# A minibinder at the surface of CTD nuclear envelope phosphatase 1

The starting design is a helical minibinder of 77 residues: NELARKLRKILEDAQAEEEAGENEYQVSMNAMLEILMLAKEYGAKEIYARLESIKPRSAFLAELVESIKEMLEEAEQ

It sits against the FCP1 homology domain of human CTD nuclear envelope phosphatase 1: AQVKRKILVLDLDETLIHSHHDGVLRPTVRPGTPPDFILKVVIDKHPVRFFVHKRPHVDFFLEVVSQWYELVVFTASMEIYGSAVADKLDNSRSILKRRYYRQHCTLELGSYIKDLSVVHSDLSSIVILDNSPGAYRSHPDNAIPIKSWFSDPSDTALLNLLPMLDAL

In silico complex, binder last:
């Protein structure tokens, strides 16, 4: 085929993972549910622990789509947190190398917009997977909406997307 | 002053995101991290004092401000 490699832009929070920190007043997971991993992020002497839960099937999903797409992380979260999450999801596979964070978003009317032209000038090859419609407001035709995930262990949303992502 | 302006902007932006329908957990996490980043420049004690003087206009902001104040107190220990 002569088709150039397509780019799959991936959100993190509530799309591939859900996390909560020490100070969350209303946690979304049952008490005693172990996190998949814990991040300790130190911000100028202030340690914050993030208890991170992986959306069901995320590791398999990433393994499969990395064979079809160049994967790009684009998160509205702060780099110090988002880079640590991306590192854990990458798990030394070198599949999540290109990453954009909160400073790369444009704040407009209450939304942190992910301007896909930041990723590549030719938008025809970009698909974005994001649970927030505000994130892709500039390029809605490039988006695959996905419901927000918080804790449901029976969620199959990532698996359900694979046939469509293969066909693009 | 400059700290007060920065804190107001962070909190106002967070409120606007929540009102626009963005995920409150992600919004509150990011606002908390942004405010903690200010502690390097202004000190936790000064940030705490400014947060204590804020009258939050929503339950969302009230919860967020209290969460951040608790984190700043724990760091002192």
């Amino acid at each position: 085929a002569q088709v150039k490699r397509k780019i799959l832009v991936l959100d993190l929070d509530e799309t591939l993972i859900h996390s909560h920190h020490d100070g969350v007043l209303r946690p979304t997971v049952r008490p005693g549910t172990p996190p998949d991993f814990i991040l300790k992020v130190v911000i100028d002497k202030h340690p914050v622990r993030f208890f991170v839960h992986k959306r069901p099937h995320v590791d398999f999903f990433l393994e499969v789509v990395s064979q079809w797409y160049e994967l790009v992380v684009f998160t509205a979260s702060m780099e110090i947190y988002g880079s640590a999450v991306a590192d854990k999801l990458d798990n030394s596979r070198s599949i999540l190398k290109r990453r954009y964070y909160r400073q790369h978003c444009t704040l407009e009317l209450g939304s942190y917009i992910k301007d896909l032209s930041v990723v590549h000038s030719d938008l025809s090859s970009i698909v974005i997977l994001d649970n927030s419609p505000g994130a892709y407001r500039s390029h809605p035709d490039n988006a695959i909406p996905i419901k927000s995930w918080f804790s449901d262990p029976s969620d199959t949303a990532l698996l359900n997307l694979l046939p469509m992502l293969d066909a693009l | 002053n400059e700290l007060a302006r920065k804190l107001r902007k962070i909190l106002e932006d967070a409120q606007a995101e929540e009102e626009a329908g963005e995920n409150e957990y992600q919004v509150s996490m990011n606002a908390m991290l942004e405010i903690l980043m200010l502690a390097k420049e202004y000190g936790a004690k000064e940030i705490y004092a400014r947060l204590e003087s804020i009258k939050p206009r929503s339950a969302f902001l009230a919860e967020l401000v209290e969460s951040i104040k608790e984190m700043l107190e724990e760091a002192e220990q």

Nothing here comes from an assay; all structures and effects on binding are computed predictions.

Binder helix 2 supplies much of the interface, laying Met29, Leu33, Leu36 and Met37 across target Phe50, Tyr81, Met78 and Ile43. Helix 1, the loop after it and helix 4 add flanking contacts. Binder glutamates pair with target Arg102 and Arg26.

Below, target residues are labelled as such, and all others belong to the binder. Each variant is built on and compared with the incumbent, the best design so far.

## Around the target's arginines

Checked in silico, p.Ala16Asp with p.Glu34Met and p.Glu63Ala looks like a downgrade. Met34 still lies against target Met78 but cannot form a salt bridge with target Arg102, and Ala63 gives up the bridge to target Arg26. Losing both charge pairs is a plausible cause, though no substitution is isolated.

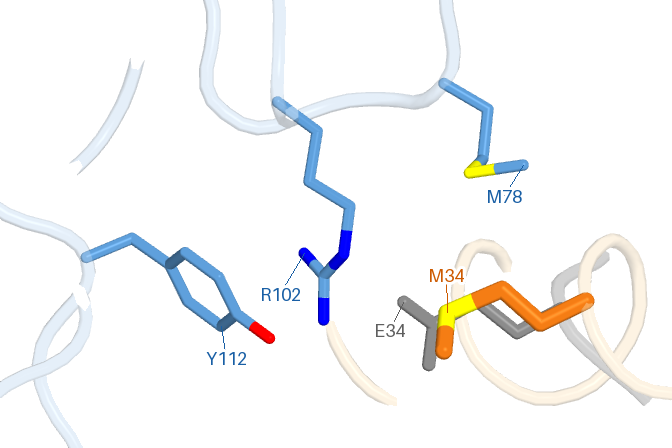
The p.Glu34Met site, with the old side chain gray, the new one orange, and target Met78, Arg102 and Tyr112 blue. The close-ups each come from a single predicted structure, whose polar contacts are dashed; some don't hold up in repeat predictions, and the text doesn't count them.

Variant p.Glu17Leu with p.Asn30Phe shows a predicted loss in affinity. Leu17 spreads over target Leu107 and Ser111, and Phe30 reaches target Asp13 and Ala76. Neither position 17 nor Glu34 now bridges to target Arg102, and the added packing apparently does not compensate.

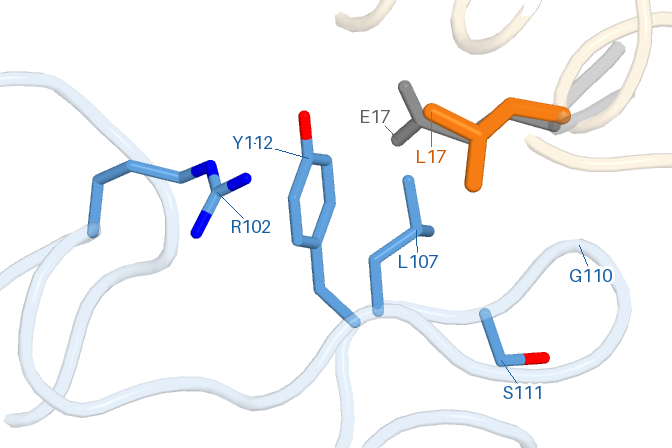
The p.Glu17Leu site beside target Arg102, Leu107 and Tyr112.

## The flanks on helices 1 and 4

In the model, combining p.Ala16Thr, p.Lys40Arg and p.Ser67Tyr appears to compromise binding. Each gains contact: Thr16 with target Gly110, Arg40 with target Ile43, and Tyr67 through a hydrogen bond to target His21. The loop residues Glu22 and Asn23 lose contacts, however, which may outweigh these additions.

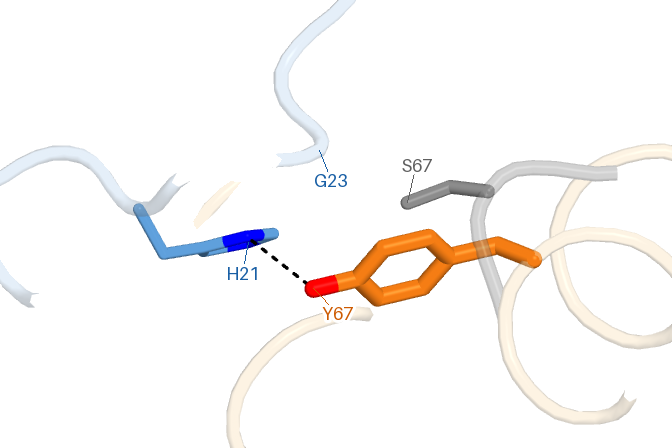
The p.Ser67Tyr site beside target His21 and Gly23.

Grafting p.Ala16Leu onto the incumbent loosens its predicted grip. Leucine only grazes target Gly110, as alanine does, while Asp13 and Ala20 lose their packing on target Leu107 and Gly110. The extra bulk may nudge helix 1 out of place.

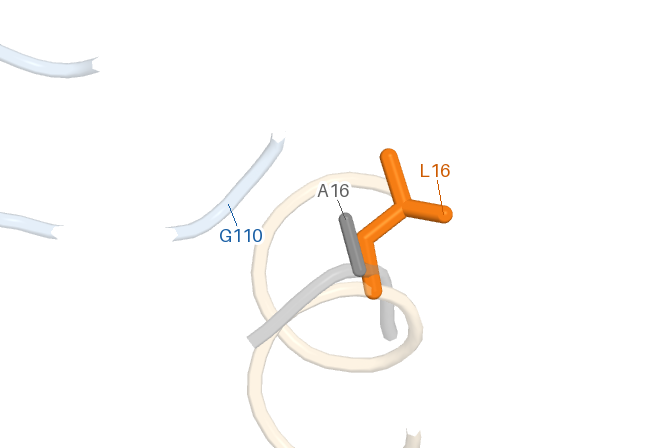
The p.Ala16Leu site beside target Gly110.

The p.Met37Ala, p.Val65Ile and p.Ser67His variant is dropped, with weaker binding predicted. Ala37 hardly reaches target Ile43, and His67 trades a hydrogen bond to the target Gly23 backbone for contact with target Leu25. Position 65 stays off the interface. The lost hydrophobic cover and hydrogen bond could both contribute.

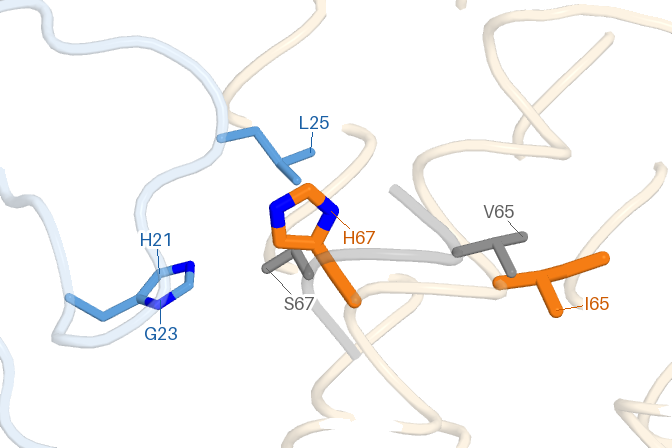
The p.Ser67His and p.Val65Ile sites with target His21, Gly23 and Leu25.

## Along helices 1 and 2

Checked computationally, p.Met32Thr looks like a wash. The shorter threonine largely lets go of target His21, but Ser28 gains a hydrogen bond to that histidine, perhaps making up the difference. Met32 stays.

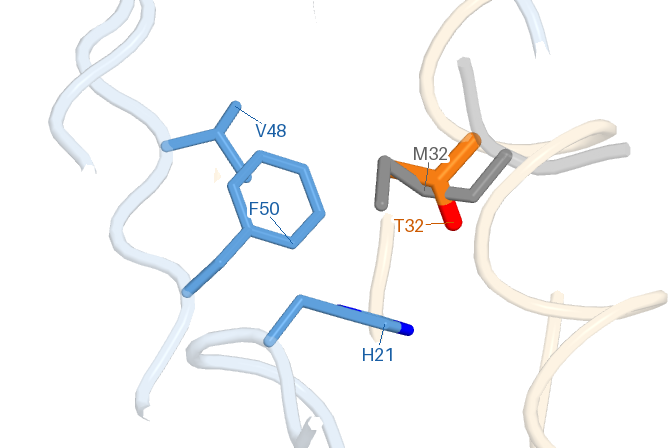
The p.Met32Thr site beside target His21, Val48 and Phe50.

Variant p.Glu17Gln with p.Ala39Ile gives a computed loss in affinity. Neutral Gln17 keeps its packing but loses the salt bridge to target Arg102, while Ile39 settles against target His46. Asp13, Ala20 and Glu22 also lose contacts, and the cost cannot be assigned to either substitution.

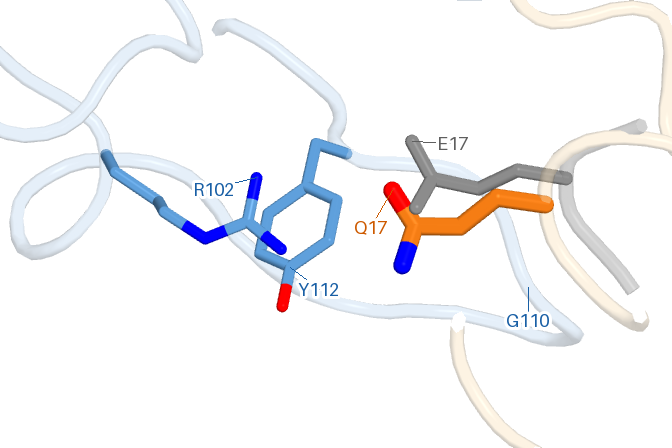
The p.Glu17Gln site beside target Arg102, Gly110 and Tyr112.

## The loop and its neighbouring helices

By prediction, p.Asn23Met appears neutral. Methionine keeps the loop against target Glu14 and Phe150 without asparagine's hydrogen bond to that glutamate, suggesting the bond is dispensable. The starting design remains the incumbent.

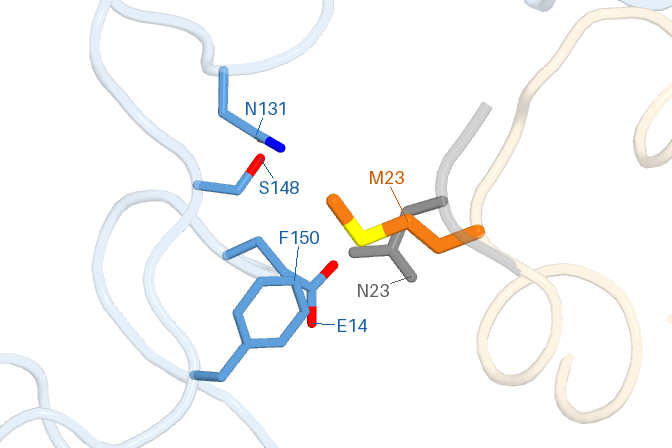
The p.Asn23Met site beside target Glu14, Ser148 and Phe150.

Grafting p.Asn23Tyr onto the incumbent improves its modelled grip. Tyrosine retains the packing on target Glu14 and Phe150 and extends to target Ser148, where it forms a hydrogen bond. A long aromatic side chain with a polar tip seems to suit this mixed surface. Tyr23 is carried forward.

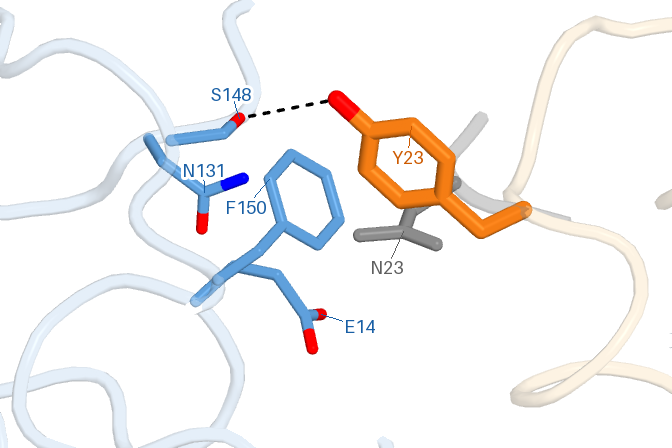
The p.Asn23Tyr site beside target Glu14, Ser148 and Phe150.

The p.Asn30Met and p.Ala75Gly variant brings no predicted gain or loss. Met30 exchanges a hydrogen bond to the target Met78 backbone for packing on target Ser77, while Gly75 loses most of its contact with target His46. Opposing effects may cancel; neither substitution is kept.

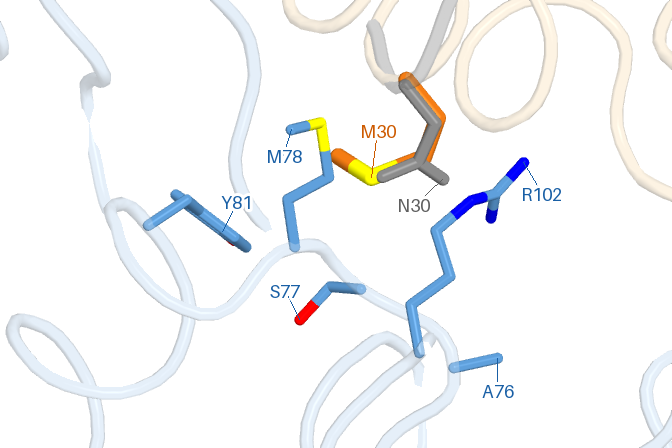
The p.Asn30Met site beside target Ser77, Met78, Tyr81 and Arg102.

Checked in silico, p.Arg5Glu with p.Tyr23Asn and p.Tyr25Glu comes out about level. Position 5 makes no lasting contact, and Asn23 cannot reach target Ser148. Glu25 leaves target Phe150 but hydrogen-bonds to target His18 and Thr28, possibly offsetting the reversal at 23. The incumbent stands.

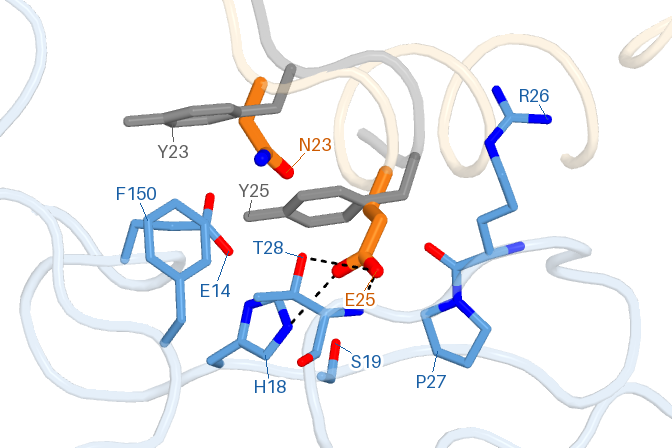
The p.Tyr25Glu and p.Tyr23Asn sites with target Glu14, His18, Thr28 and Phe150.

Variant p.Glu17Gln, now on its own, shows essentially no change in predicted affinity. Gln17 rests on target Gly110 and Tyr112 without bridging to target Arg102. That bridge seems expendable here, perhaps because Glu34 still supplies one. Glu17 is retained.

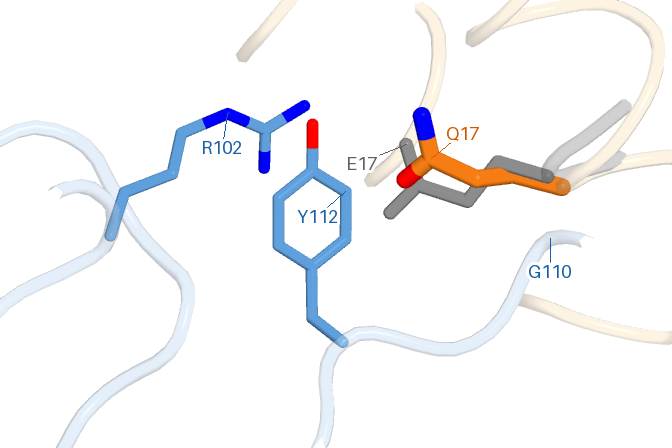
The lone p.Glu17Gln substitution beside target Arg102, Gly110 and Tyr112.

## Helices 2 and 4 across the target's strands

According to the model, p.Ser67Asn with p.Met71Val appears to compromise binding. Position 67 only skims target Gly23 and Leu25 either way, and Val71 leans on target His46. Elsewhere, Met32 leaves target His21 and Glu76 approaches the like-charged target Asp44, so the penalty may be indirect.

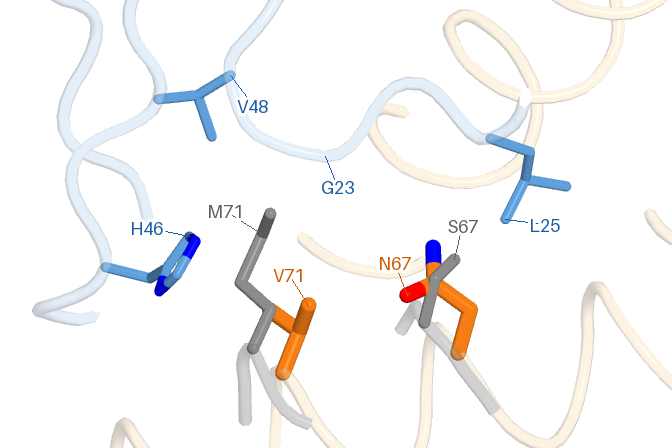
The p.Met71Val and p.Ser67Asn sites with target Gly23, Leu25, His46 and Val48.

Grafting p.Leu33Trp, p.Glu34Ile and p.Met37Trp onto the incumbent greatly loosens its predicted grip. The original residues cover target Phe50, Met78 and Ile43 and pair with target Arg102. The variant cannot be placed reliably, so its contacts are unknown. Two bulky rings and a lost charge plausibly disrupt the central fit.

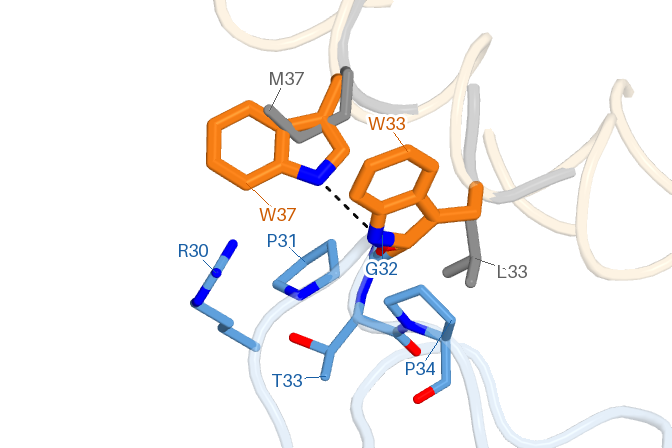
The p.Leu33Trp and p.Met37Trp sites, with the old binder laid onto the new pose, near target Arg30 through Pro34.

The p.Leu72Asn variant is set aside, as its predicted binding is probably weaker. Leucine lies against target His46, whereas the polar asparagine scarcely meets it. A new hydrogen bond from Tyr48 to that histidine may not repay the lost packing.

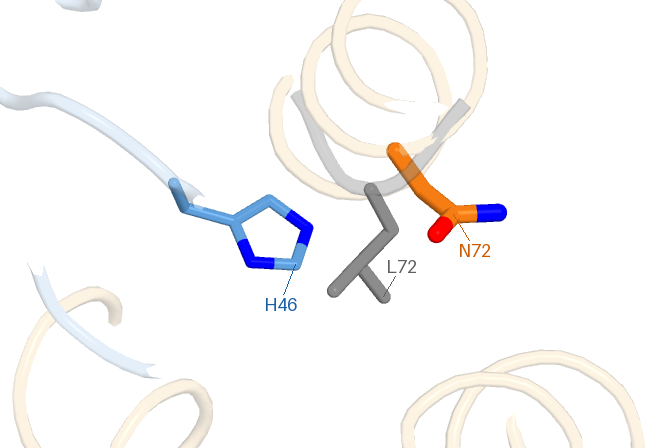
The p.Leu72Asn site beside target His46.

## Helix 2 near target Ser77

Checked computationally, p.Gln26Phe with p.Asn30Met looks like an upgrade. Phe26 replaces hydrogen bonds to target Asp13 and Glu14 with packing on target Asp13 and Ser77. Met30 gives up its backbone partner's hydrogen bond and spans target Ser77, Met78, Tyr81 and Arg102. This patch seems to favor nonpolar coverage, though the credit belongs to the pair. Both are carried forward.

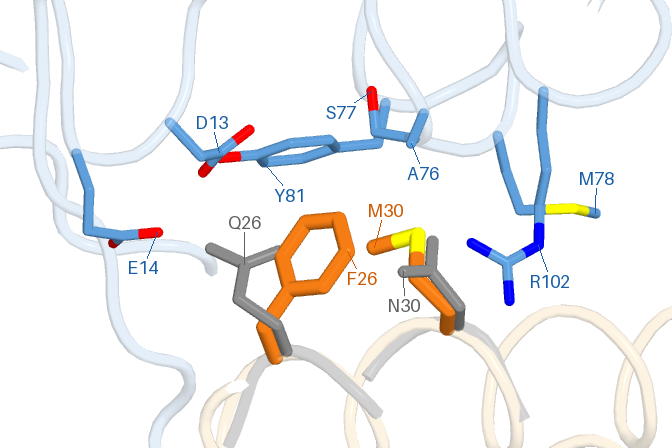
The p.Asn30Met and p.Gln26Phe sites with target Asp13, Ser77, Met78, Tyr81 and Arg102.

Variant p.Phe26Asn shows a large loss in predicted affinity. Asparagine hydrogen-bonds to target Glu14 but no longer covers target Ser77, and Tyr23 loses its bond to target Ser148. This single substitution suggests that the ring is worth much more here than a small polar contact. Phe26 stays.

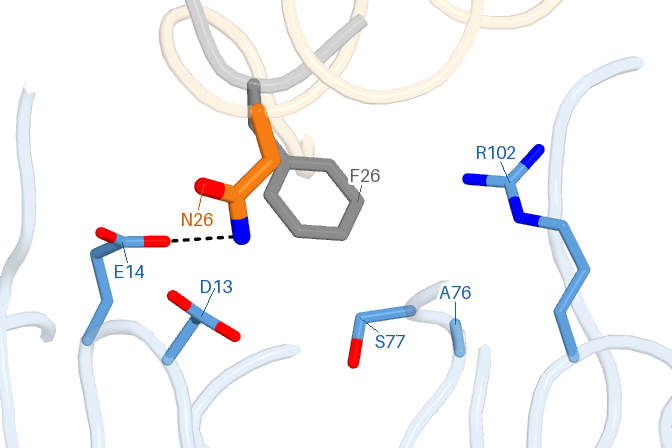
The p.Phe26Asn site beside target Asp13, Glu14 and Ser77.

## The ends of helix 2 and the face of helix 4

In the model, combining p.Tyr25Gln, p.Ala39Leu and p.Ser67Asn appears to boost binding. Gln25 swaps tyrosine's broad contacts for a hydrogen bond to the target Arg26 backbone, and Tyr23 takes over packing on target His18 while releasing target Ser148. Leu39 reaches target Asp44 and His46, whereas Asn67 remains marginal. Leucine's reach and the rearranged loop may both help, but neither is isolated. All three substitutions are kept.

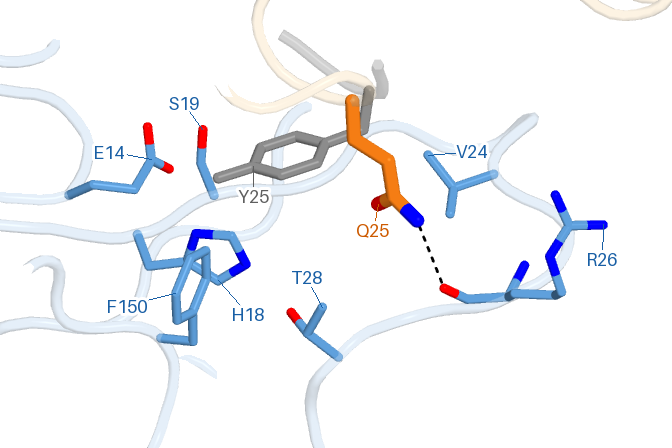
The p.Tyr25Gln site beside target His18, Arg26, Thr28 and Phe150.

Grafting p.Met71Val and p.Leu72Ile onto the incumbent leaves its computed grip about unchanged. The shorter Val71 draws back from target Val48, and Ile72 only brushes target His46. Glu24 regains a salt bridge to target Arg26, which may compensate. Neither substitution is adopted.

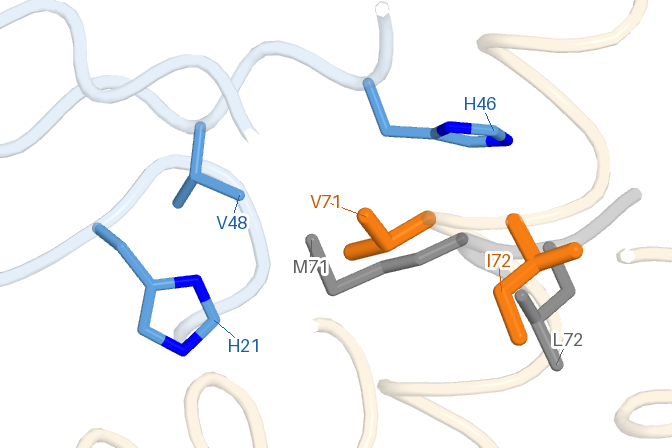
The p.Met71Val and p.Leu72Ile sites with target His21, His46 and Val48.

## The whole interface

The best design carries p.Asn23Tyr, p.Tyr25Gln, p.Gln26Phe, p.Asn30Met, p.Ala39Leu and p.Ser67Asn. It is predicted to bind far better than the start, with a confidently modelled interface.

Its sequence is: NELARKLRKILEDAQAEEEAGEYEQFVSMMAMLEILMLLKEYGAKEIYARLESIKPRSAFLAELVENIKEMLEEAEQ

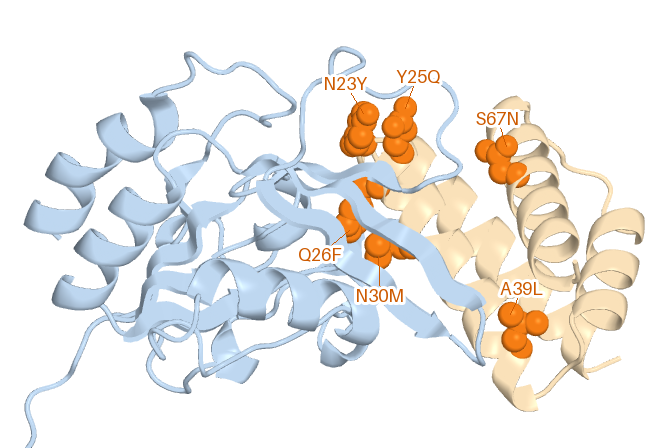
The final complex, with the target pale blue, the binder pale orange and side chains that differ from the start as orange spheres.

The predictions favor a largely hydrophobic face on helix 2. It has an aromatic ring at 26 over target Asp13, Ala76 and Ser77, and a flexible methionine at 30 against target Met78 and Tyr81. Met29, Leu33, Leu36 and Met37 continue that face across target Phe50 and Ile43.

Around this core, the favored designs keep an acidic residue at 34 for target Arg102, while the charge at 17 can be spared in at least one setting. Tyrosine at 23 helps on its own, beside target Phe150. Glutamine at 25 and leucine at 39 are supported only in combination with Asn67.

The predictions argue against asparagine at 26, leucine at 16 and probably asparagine at 72. They also disfavor combinations that remove the Glu34 salt bridge, shrink Met37 or crowd positions 33 and 37 with tryptophan. An added local contact is no guarantee of improvement when the rest of the interface shifts with it.